The target was an orphan protein.

Target sequence: MTTIKDQDHSKNQQLLRNIVLHAVDQANFTIKNLAKRPTVAMLMECENCLTDFMPVVQMIAVDHIEYAPVYDQMATALDAAQIHGEPVLIELN

Starting minibinder sequence: SELEEAIEELEEVSEEEKKLDPEAAETLDSQIEDAKKQAAEIESPEEEKAHTKAVLIFILMAKKHPKSFVKFLKKIKEIEENN

This is the structural model for those sequences.
Amino acid sequence: MTTIKDQDHSKNQQLLRNIVLHAVDQANFTIKNLAKRPTVAMLMECENCLTDFMPVVQMIAVDHIEYAPVYDQMATALDAAQIHGEPVLIELN
Amino acid sequence: SELEEAIEELEEVSEEEKKLDPEAAETLDSQIEDAKKQAAEIESPEEEKAHTKAVLIFILMAKKHPKSFVKFLKKIKEIEENN
């Protein structure tokens, strides 16, 4: 069903995408820093960023399945950093 | 309504944000005004739920990562000014 509010829905969709992009950019920044300097401090920053933003992306992904892969990549990146200190970058398609 | 309550909480967040970064708070106030206009135009429970979720996400970001939220707000301002 098409409504006159399709433009407002599109603005909401764009906002959600910008939020996910921000989360990805912040996470990848900390992942890259960890890769350059694999220290406890950089690991903690990476872990904190991922654990803080994963709930945000998860909330979005509930109703917007296109972002579920981003959440999965964030979970994978967190696991890789915690267990192996391995940088796994996140992609938003 | 849940949306009106969420908007009210986000306004309280904006007052706290003014103490940290007044320019970021100005951008947040603009987003709050947009949310109020959208709230007045809501025609369905599905739209109300979607707008409420967006407001709650802003509140969550502000509470969990206030410095990152400031960077996000400045990025939003840049995007809107360049588009």
């Amino acid at each position: 069903m098409t409504t006159i509010k399709d433009q407002d829905h599109s603005k909401n969709q764009q906002l959600l995408r910008n939020i996910v992009l921000h989360a990805v950019d912040q996470a990848n920044f900390t992942i890259k820093n960890l890769a350059k300097r694999p220290t406890v401090a950089m690991l903690m920053e990476c872990e904190n960023c991922l654990t803080d933003f994963m709930p945000v992306v998860q909330m979005i992904a509930v109703d917007h399945i296109e972002y579920a892969p981003v959440y999965d990549q964030m979970a994978t990146a967190l696991d890789a950093a915690q267990i192996h200190g391995e940088p796994v970058l996140i992609e938003l398609n | 309504s849940e949306l009106e309550e969420a908007i009210e909480e986000l306004e309280e967040v904006s007052e706290e944000e003014k103490k940290l970064d007044p320019e970021a708070a100005e951008t947040l106030d603009s987003q709050i005004e947009d949310a109020k206009k959208q709230a007045a135009e809501i025609e369905s429970p599905e739209e109300e739920k979607a707008h409420t979720k967006a407001v709650l996400i802003f509140i969550l970001m502000a509470k969990k990562h206030p410095k990152s939220f400031v960077k996000f707000l400045k990025k939003i301002k840049e995007i809107e000014e360049n588009n």

All structures and binding outcomes here were computed by a model, and none was measured.

## Candidate 1: Ser68 to Leu

Changing the binder's Ser68 to Leu produced looser predicted binding than the starting design. The substitution replaced a small hydroxyl side chain on helix 4 with a larger hydrophobic one. Neither version could be placed reliably on the target, so contacts offered no explanation. The start remained the parent sequence, the best design so far and the basis for the next candidate.

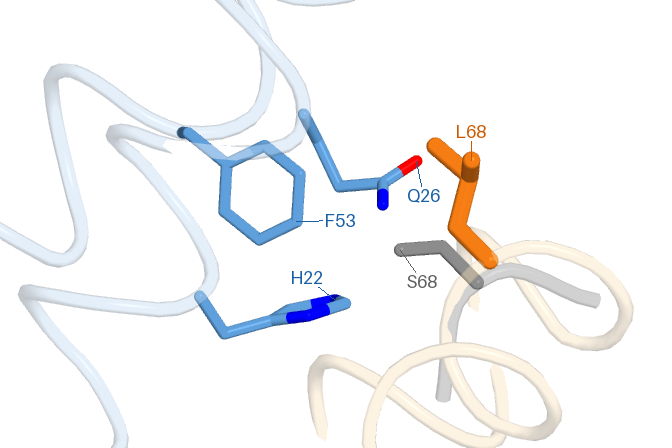
Binder Ser68 to Leu, with the old side chain in gray, the new one in orange, and target His22, Gln26 and Phe53 in blue. Dashes in these pictures mark polar contacts in a single prediction; only those that persist from model to model count as bonds in the text.

## Candidate 2: Glu41 to Lys

Glu41 to Lys seemed to hurt binding in the model. It reversed a charge on the binder's helix 2, but the binding arrangement was uncertain both before and after, leaving no interaction to blame. It was dropped.

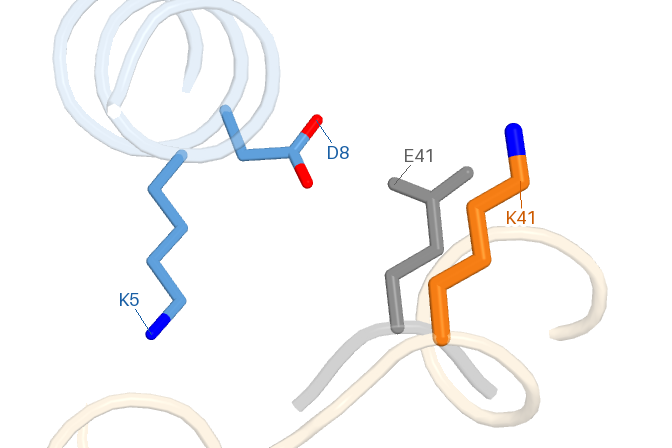
Binder Glu41 to Lys, shown with target Lys5 and Asp8.

## Candidate 3: Phe72 to Asp

After Phe72 to Asp, the binder was predicted to bind more loosely. An aromatic ring on helix 4 gave way to a short acid, which is costly to bury. Without a dependable pose, the cause remained open, and the parent sequence stood.

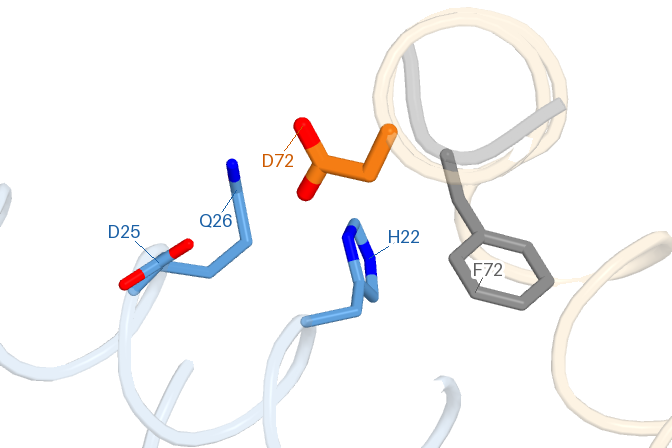
Binder Phe72 to Asp, with the old binder laid onto the new pose beside target His22, Asp25 and Gln26.

## Candidate 4: Glu41 to Arg

Computed affinity following Glu41 to Arg turned out much higher. The binder now took a well-defined position, in which Arg41 on helix 2 rested against target Ile4, made a backbone hydrogen bond with Lys5 and formed a salt bridge with Asp8.

Positive charge alone was probably not the reason, since lysine had fared poorly here. Arginine's longer reach and flat guanidinium group, which can offer a carboxylate several hydrogen bond donors, may have suited the site better. Arg41 entered the parent sequence.

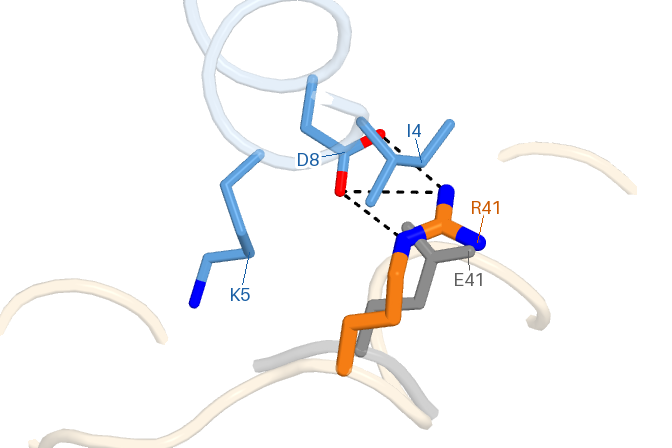
Binder Glu41 to Arg, shown with target Ile4, Lys5 and Asp8.

## Candidate 5: Lys75 to Val

Following Lys75 to Val, predicted affinity decreased sharply relative to the parent sequence. From helix 4, the lysine had lain against target His22, hydrogen bonded to it and paired with Asp25. The short, branched valine kept no lasting contact with the target. Losing that reach may have mattered in this parent, as may valine's poor fit to helices. Lys75 stayed.

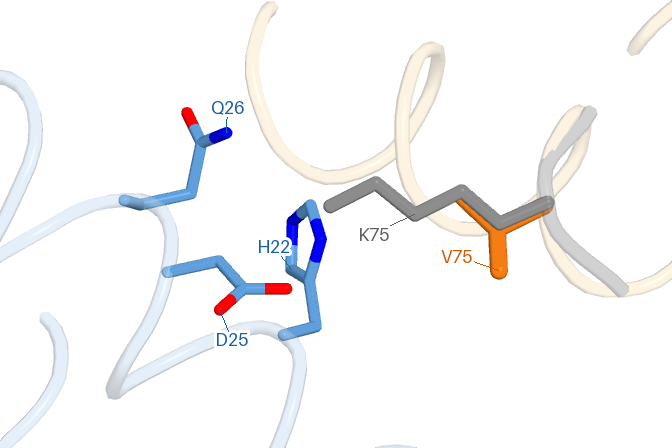
Binder Lys75 to Val, shown with target His22, Asp25 and Gln26.

## Candidate 6: Gln38 to Glu

The model's verdict on Gln38 to Glu was a greatly impaired binder. The helix 2 glutamine had sat against target Asp8, whereas glutamate found no stable partner. Nearby, binder Arg41 lost its contacts with target Ile4 and Lys5, and binder Glu43 lost its salt bridge to Lys5.

An acid beside Asp8 plausibly repelled it and unsettled this end of the interface. New packing elsewhere, on target Val56 and Phe53, did not compensate, and the substitution was discarded.

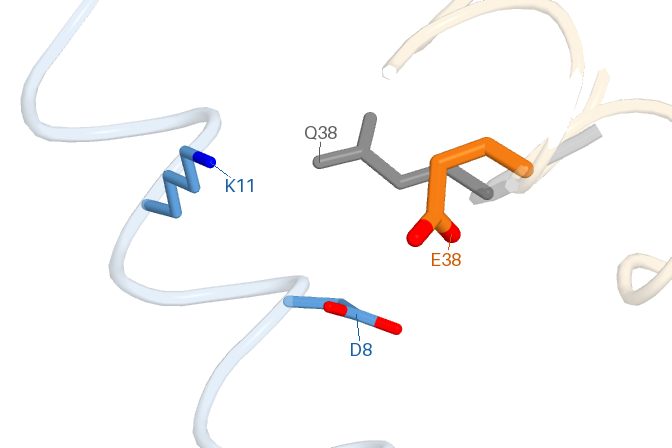
Binder Gln38 to Glu, shown with target Asp8 and Lys11.

## Candidate 7: Phe72 to Tyr

Phe72 to Tyr produced far looser modelled binding than the parent sequence. Both rings nestled against target Asn18, Ile19 and His22, although binder Lys75 no longer packed against His22 once the hydroxyl was added. So small a change in contacts did not readily explain so large a drop. Phe72 was retained.

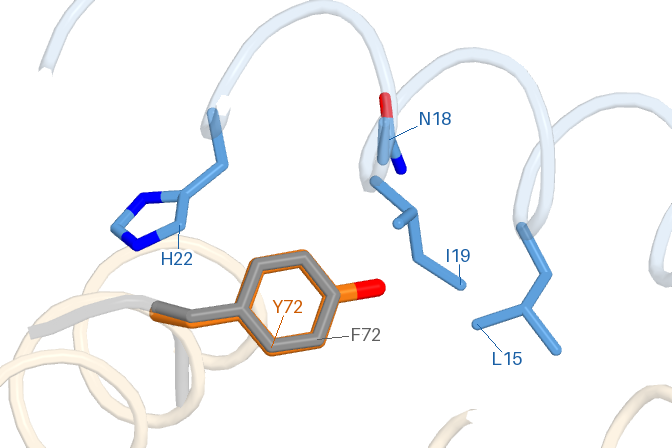
Binder Phe72 to Tyr, shown with target Leu15, Asn18, Ile19 and His22.

## Candidate 8: Ile79 to Glu

Ile79 to Glu seemed neutral for predicted binding. The helix 4 isoleucine had only grazed target Asn18, while glutamate hydrogen bonded to both Gln14 and Asn18. Binder Ser68 also gained a hydrogen bond to target Gln26, but binder Lys75 and Ile76 lost their packing against His22 and Asn18, respectively. The gains and losses may have cancelled, and the parent sequence was unchanged.

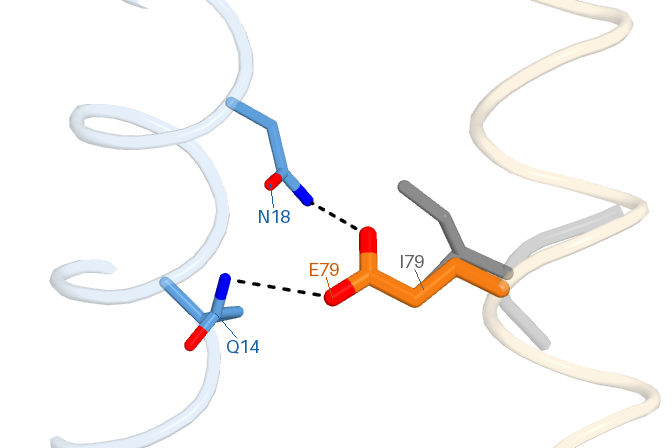
Binder Ile79 to Glu, shown with target Gln14 and Asn18.

## Candidate 9: Lys71 to Met

After Lys71 to Met, the binder was expected to bind about as before. Either side chain on helix 4 merely brushed target His22 and Gln26, suggesting a peripheral position where charge mattered little. A new hydrogen bond from binder Ser68 to target Gln26 brought no clear benefit, and methionine was not carried forward.

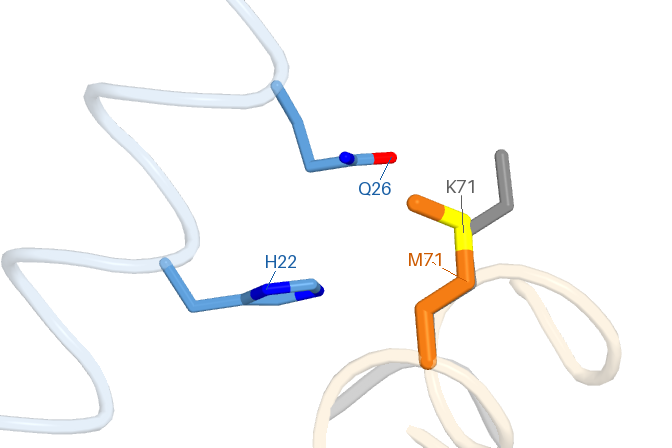
Binder Lys71 to Met, shown with target His22 and Gln26.

## Candidate 10: Lys75 to Tyr

Predicted affinity following Lys75 to Tyr turned out much lower. Tyrosine leaned on target Asn18 in place of lysine's partners, His22 and Asp25. Binder Ser68 gained packing on target Phe53 but lost a hydrogen bond to His22, and binder Ile76 came away from Asn18. The bulky ring probably disturbed how helix 4 sat on the target, and it was rejected.

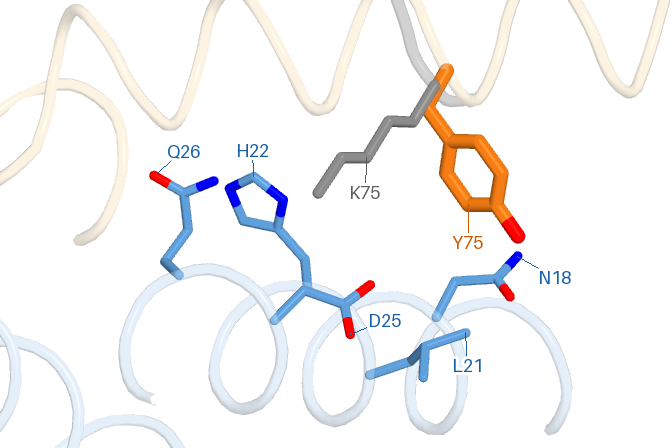
Binder Lys75 to Tyr, shown with target Asn18, Leu21, His22, Asp25 and Gln26.

## Candidate 11: Ala54 to Leu

With Ala54 to Leu, computed affinity increased over the parent sequence. The alanine on helix 3 had hardly reached target Asn12 and Leu15, whereas leucine packed against Asn12 and Leu16. The larger hydrophobic side chain likely filled space that a methyl group left open.

Other contacts appeared too: binder Asp34 formed a salt bridge with target Lys11, binder Gln38 hydrogen bonded to Asn12, and binder Met61 met Val56. Leu54 joined Arg41 in the parent sequence.

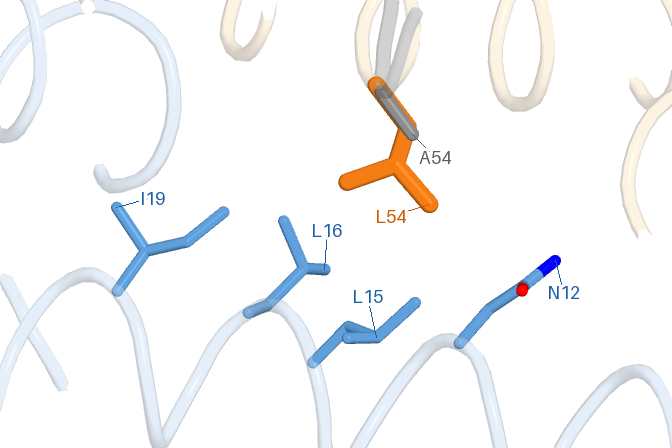
Binder Ala54 to Leu, shown with target Asn12, Leu15, Leu16 and Ile19.

## Candidate 12: Phe72 to Ile

For Phe72 to Ile, the prediction was a severely impaired binder. Isoleucine still touched target Ile19 and His22 but missed Asn18. Binder Ile57 and Met61 also lost target Ile19, and binder Lys64 lost Asp52, despite new contacts from binder His65 and Lys71. Hydrophobicity alone appeared insufficient here, perhaps because the broad ring also supported the surrounding packing. Phe72 stayed.

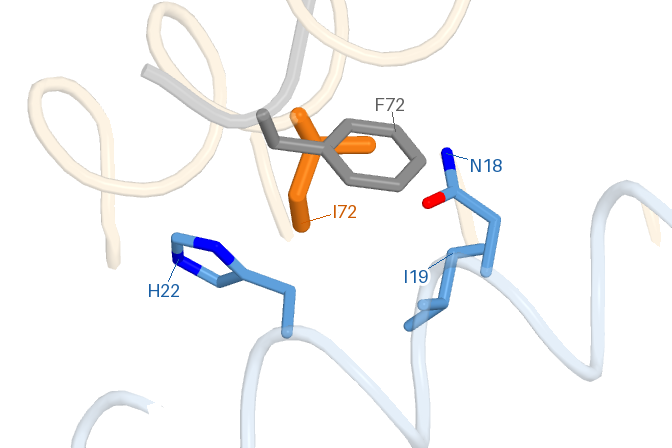
Binder Phe72 to Ile, shown with target Asn18, Ile19 and His22.

## Candidate 13: Glu17 to Ile and His65 to Asn

Together, Glu17 to Ile and His65 to Asn produced tighter predicted binding than the parent sequence. Position 17, on helix 1, had no persistent target contact in either form. In the loop between helices 3 and 4, Asn65 preserved histidine's hydrogen bond to target Asp52 but gave up its packing on Asp52 and Phe53.

Meanwhile, binder Leu60 reached target Pro55, and binder Lys75 settled back against His22. A smaller loop residue may have let the helices seat better, but neither substitution was tested alone, so the credit could not be assigned. Both were carried forward.

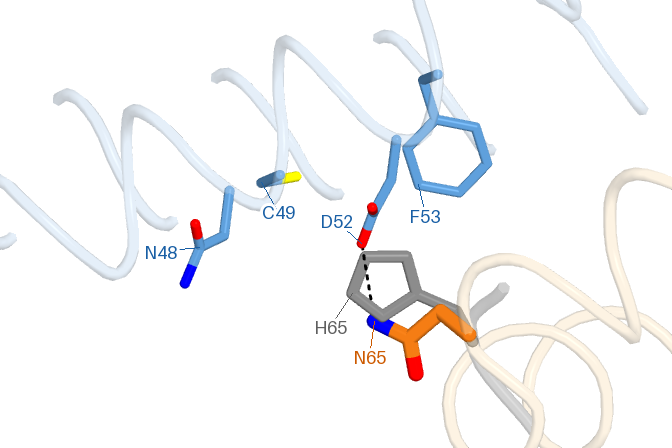
Binder His65 to Asn, shown with target Asn48, Cys49, Asp52 and Phe53.

## Candidate 14: Arg41 to Tyr and Phe72 to Gln

Arg41 to Tyr with Phe72 to Gln seemed to hurt modelled binding. Tyr41 lay against target Ile4 and Lys5 and kept the backbone hydrogen bond, but could not form the Asp8 salt bridge. Gln72 contacted target Ile19 and His22 without reaching Asn18. Binder Ile57 also lost Ile19, and binder Lys75 let go of His22. Either substitution could have been responsible, and neither was kept.

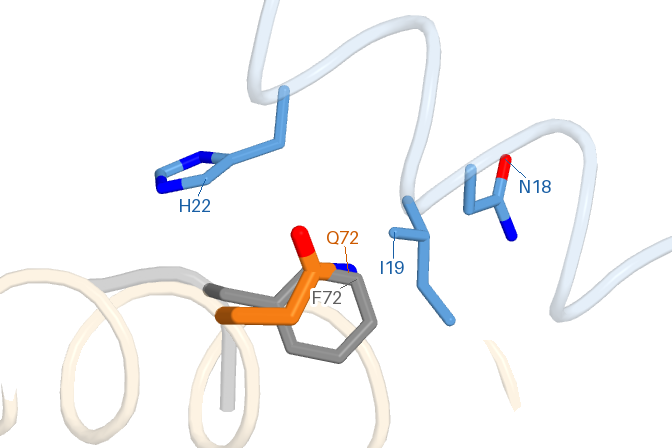
Binder Phe72 to Gln, shown with target Asn18, Ile19 and His22.

## Candidate 15: Gln31 to Leu and Lys64 to Leu

After Gln31 to Leu and Lys64 to Leu, the binder was predicted to bind much as before. On helix 2, position 31 exchanged a hydrogen bond to target Lys11 for packing on Leu15. On helix 3, position 64 shifted from target Asp52 to Pro55, while binder Asn65 and Ser68 picked up packing on Asp52 and Phe53. These may have been even trades, or opposing effects that cancelled. The parent sequence stood.

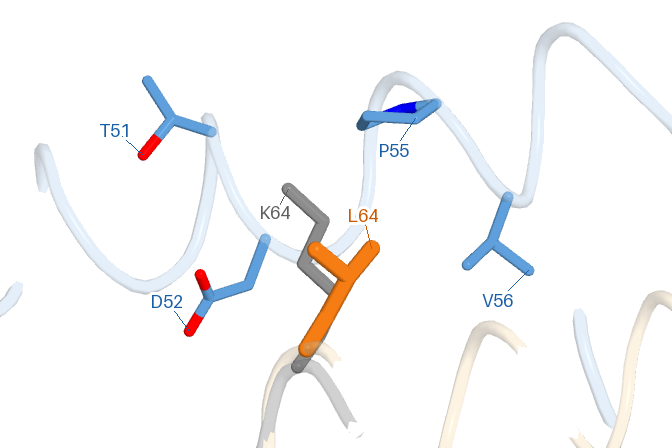
Binder Lys64 to Leu, shown with target Thr51, Asp52, Pro55 and Val56.

## Candidate 16: Phe72 to Tyr

Computed affinity following Phe72 to Tyr, made in the updated parent sequence, turned out essentially unchanged. The ring still covered target Asn18, Ile19 and His22, and tyrosine added a hydrogen bond to the backbone of Leu15, while binder Ile57 lost Ile19.

The same substitution had been very costly in candidate 7, before Leu54, Ile17 and Asn65 were in the binder. The newer background may have allowed the hydroxyl to find a partner, offsetting the cost of burying it. Tyrosine was not adopted.

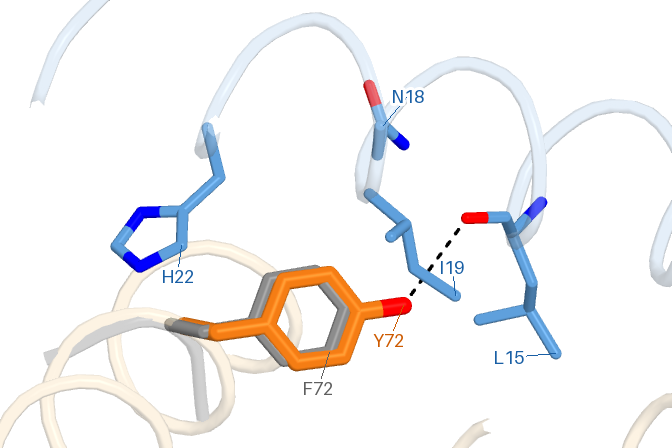
Binder Phe72 to Tyr, shown with target Leu15, Asn18, Ile19 and His22.

## Candidate 17: Lys75 to Ile

Following Lys75 to Ile, predicted affinity was maintained near that of the parent sequence. Isoleucine only skimmed target His22, giving up both the hydrogen bond to it and the Asp25 salt bridge.

Contacts did not explain why this was tolerated when valine and tyrosine were not. The later parent may have depended less on Lys75, though side chain and background both differed. Lysine remained in place.

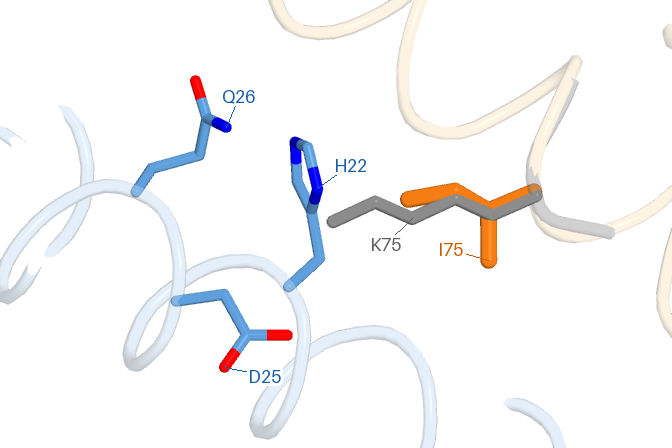
Binder Lys75 to Ile, shown with target His22, Asp25 and Gln26.

## Candidate 18: Asp34 to Ile

The computed verdict on Asp34 to Ile was a roughly equivalent binder. The helix 2 aspartate had packed against target Lys11 and formed a salt bridge with it, whereas isoleucine made only glancing contact. The bridge was perhaps dispensable because binder Gln31 and Glu80 also engaged Lys11. The substitution was not kept.

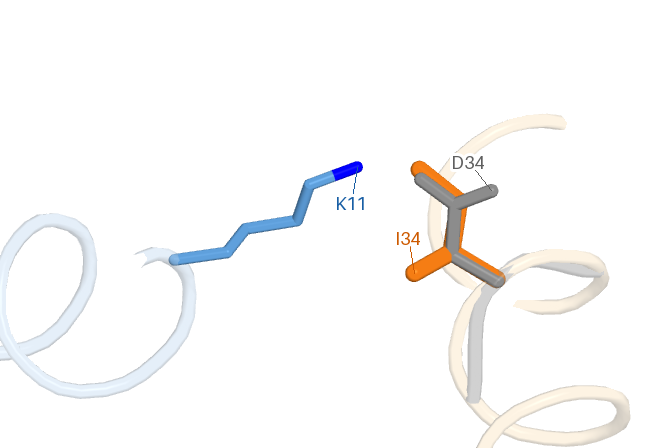
Binder Asp34 to Ile, shown with target Lys11.

## What the predictions favored

Candidate 13 was the best design overall, with far better predicted binding than the start and a confidently modelled interface. It carried Glu17 to Ile, Glu41 to Arg, Ala54 to Leu and His65 to Asn.

Final sequence: SELEEAIEELEEVSEEIKKLDPEAAETLDSQIEDAKKQAARIESPEEEKAHTKLVLIFILMAKKNPKSFVKFLKKIKEIEENN

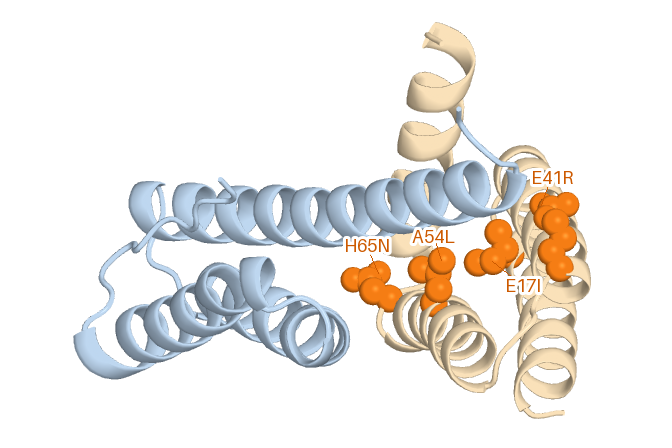
The final complex, with the target in pale blue, the binder in pale orange and side chains that differ from the start as orange spheres.

Near the target's N-terminus, the predictions favored specific polar partners: arginine at binder position 41 and neutral glutamine at 38 beside target Asp8, with binder Glu43 and Glu47 pairing with target Lys5. In the middle, they favored hydrophobic bulk. Binder Leu54, Ile57, Phe58, Leu60 and Met61 covered a surface including target Leu15, Leu16, Ile19, Val56 and Met59. Asparagine at binder position 65, facing target Asp52, was favored as a pair with Ile17.

On helix 4, the predictions favored an aromatic ring at position 72 spanning target Asn18, Ile19 and His22, most dependably phenylalanine. Lysine was the safest choice at 75, opposite target His22 and Asp25. Binder positions 31, 34, 64, 71 and 79 accepted the substitutions tried without clear gain.

The choices to avoid in the binder, by these predictions, were an acid at 38, glutamate or lysine at 41, a nonaromatic residue at 72, and valine or tyrosine at 75. Tyrosine at 72 and isoleucine at 75 were tolerated in the final background, but neither was predicted to bind more tightly.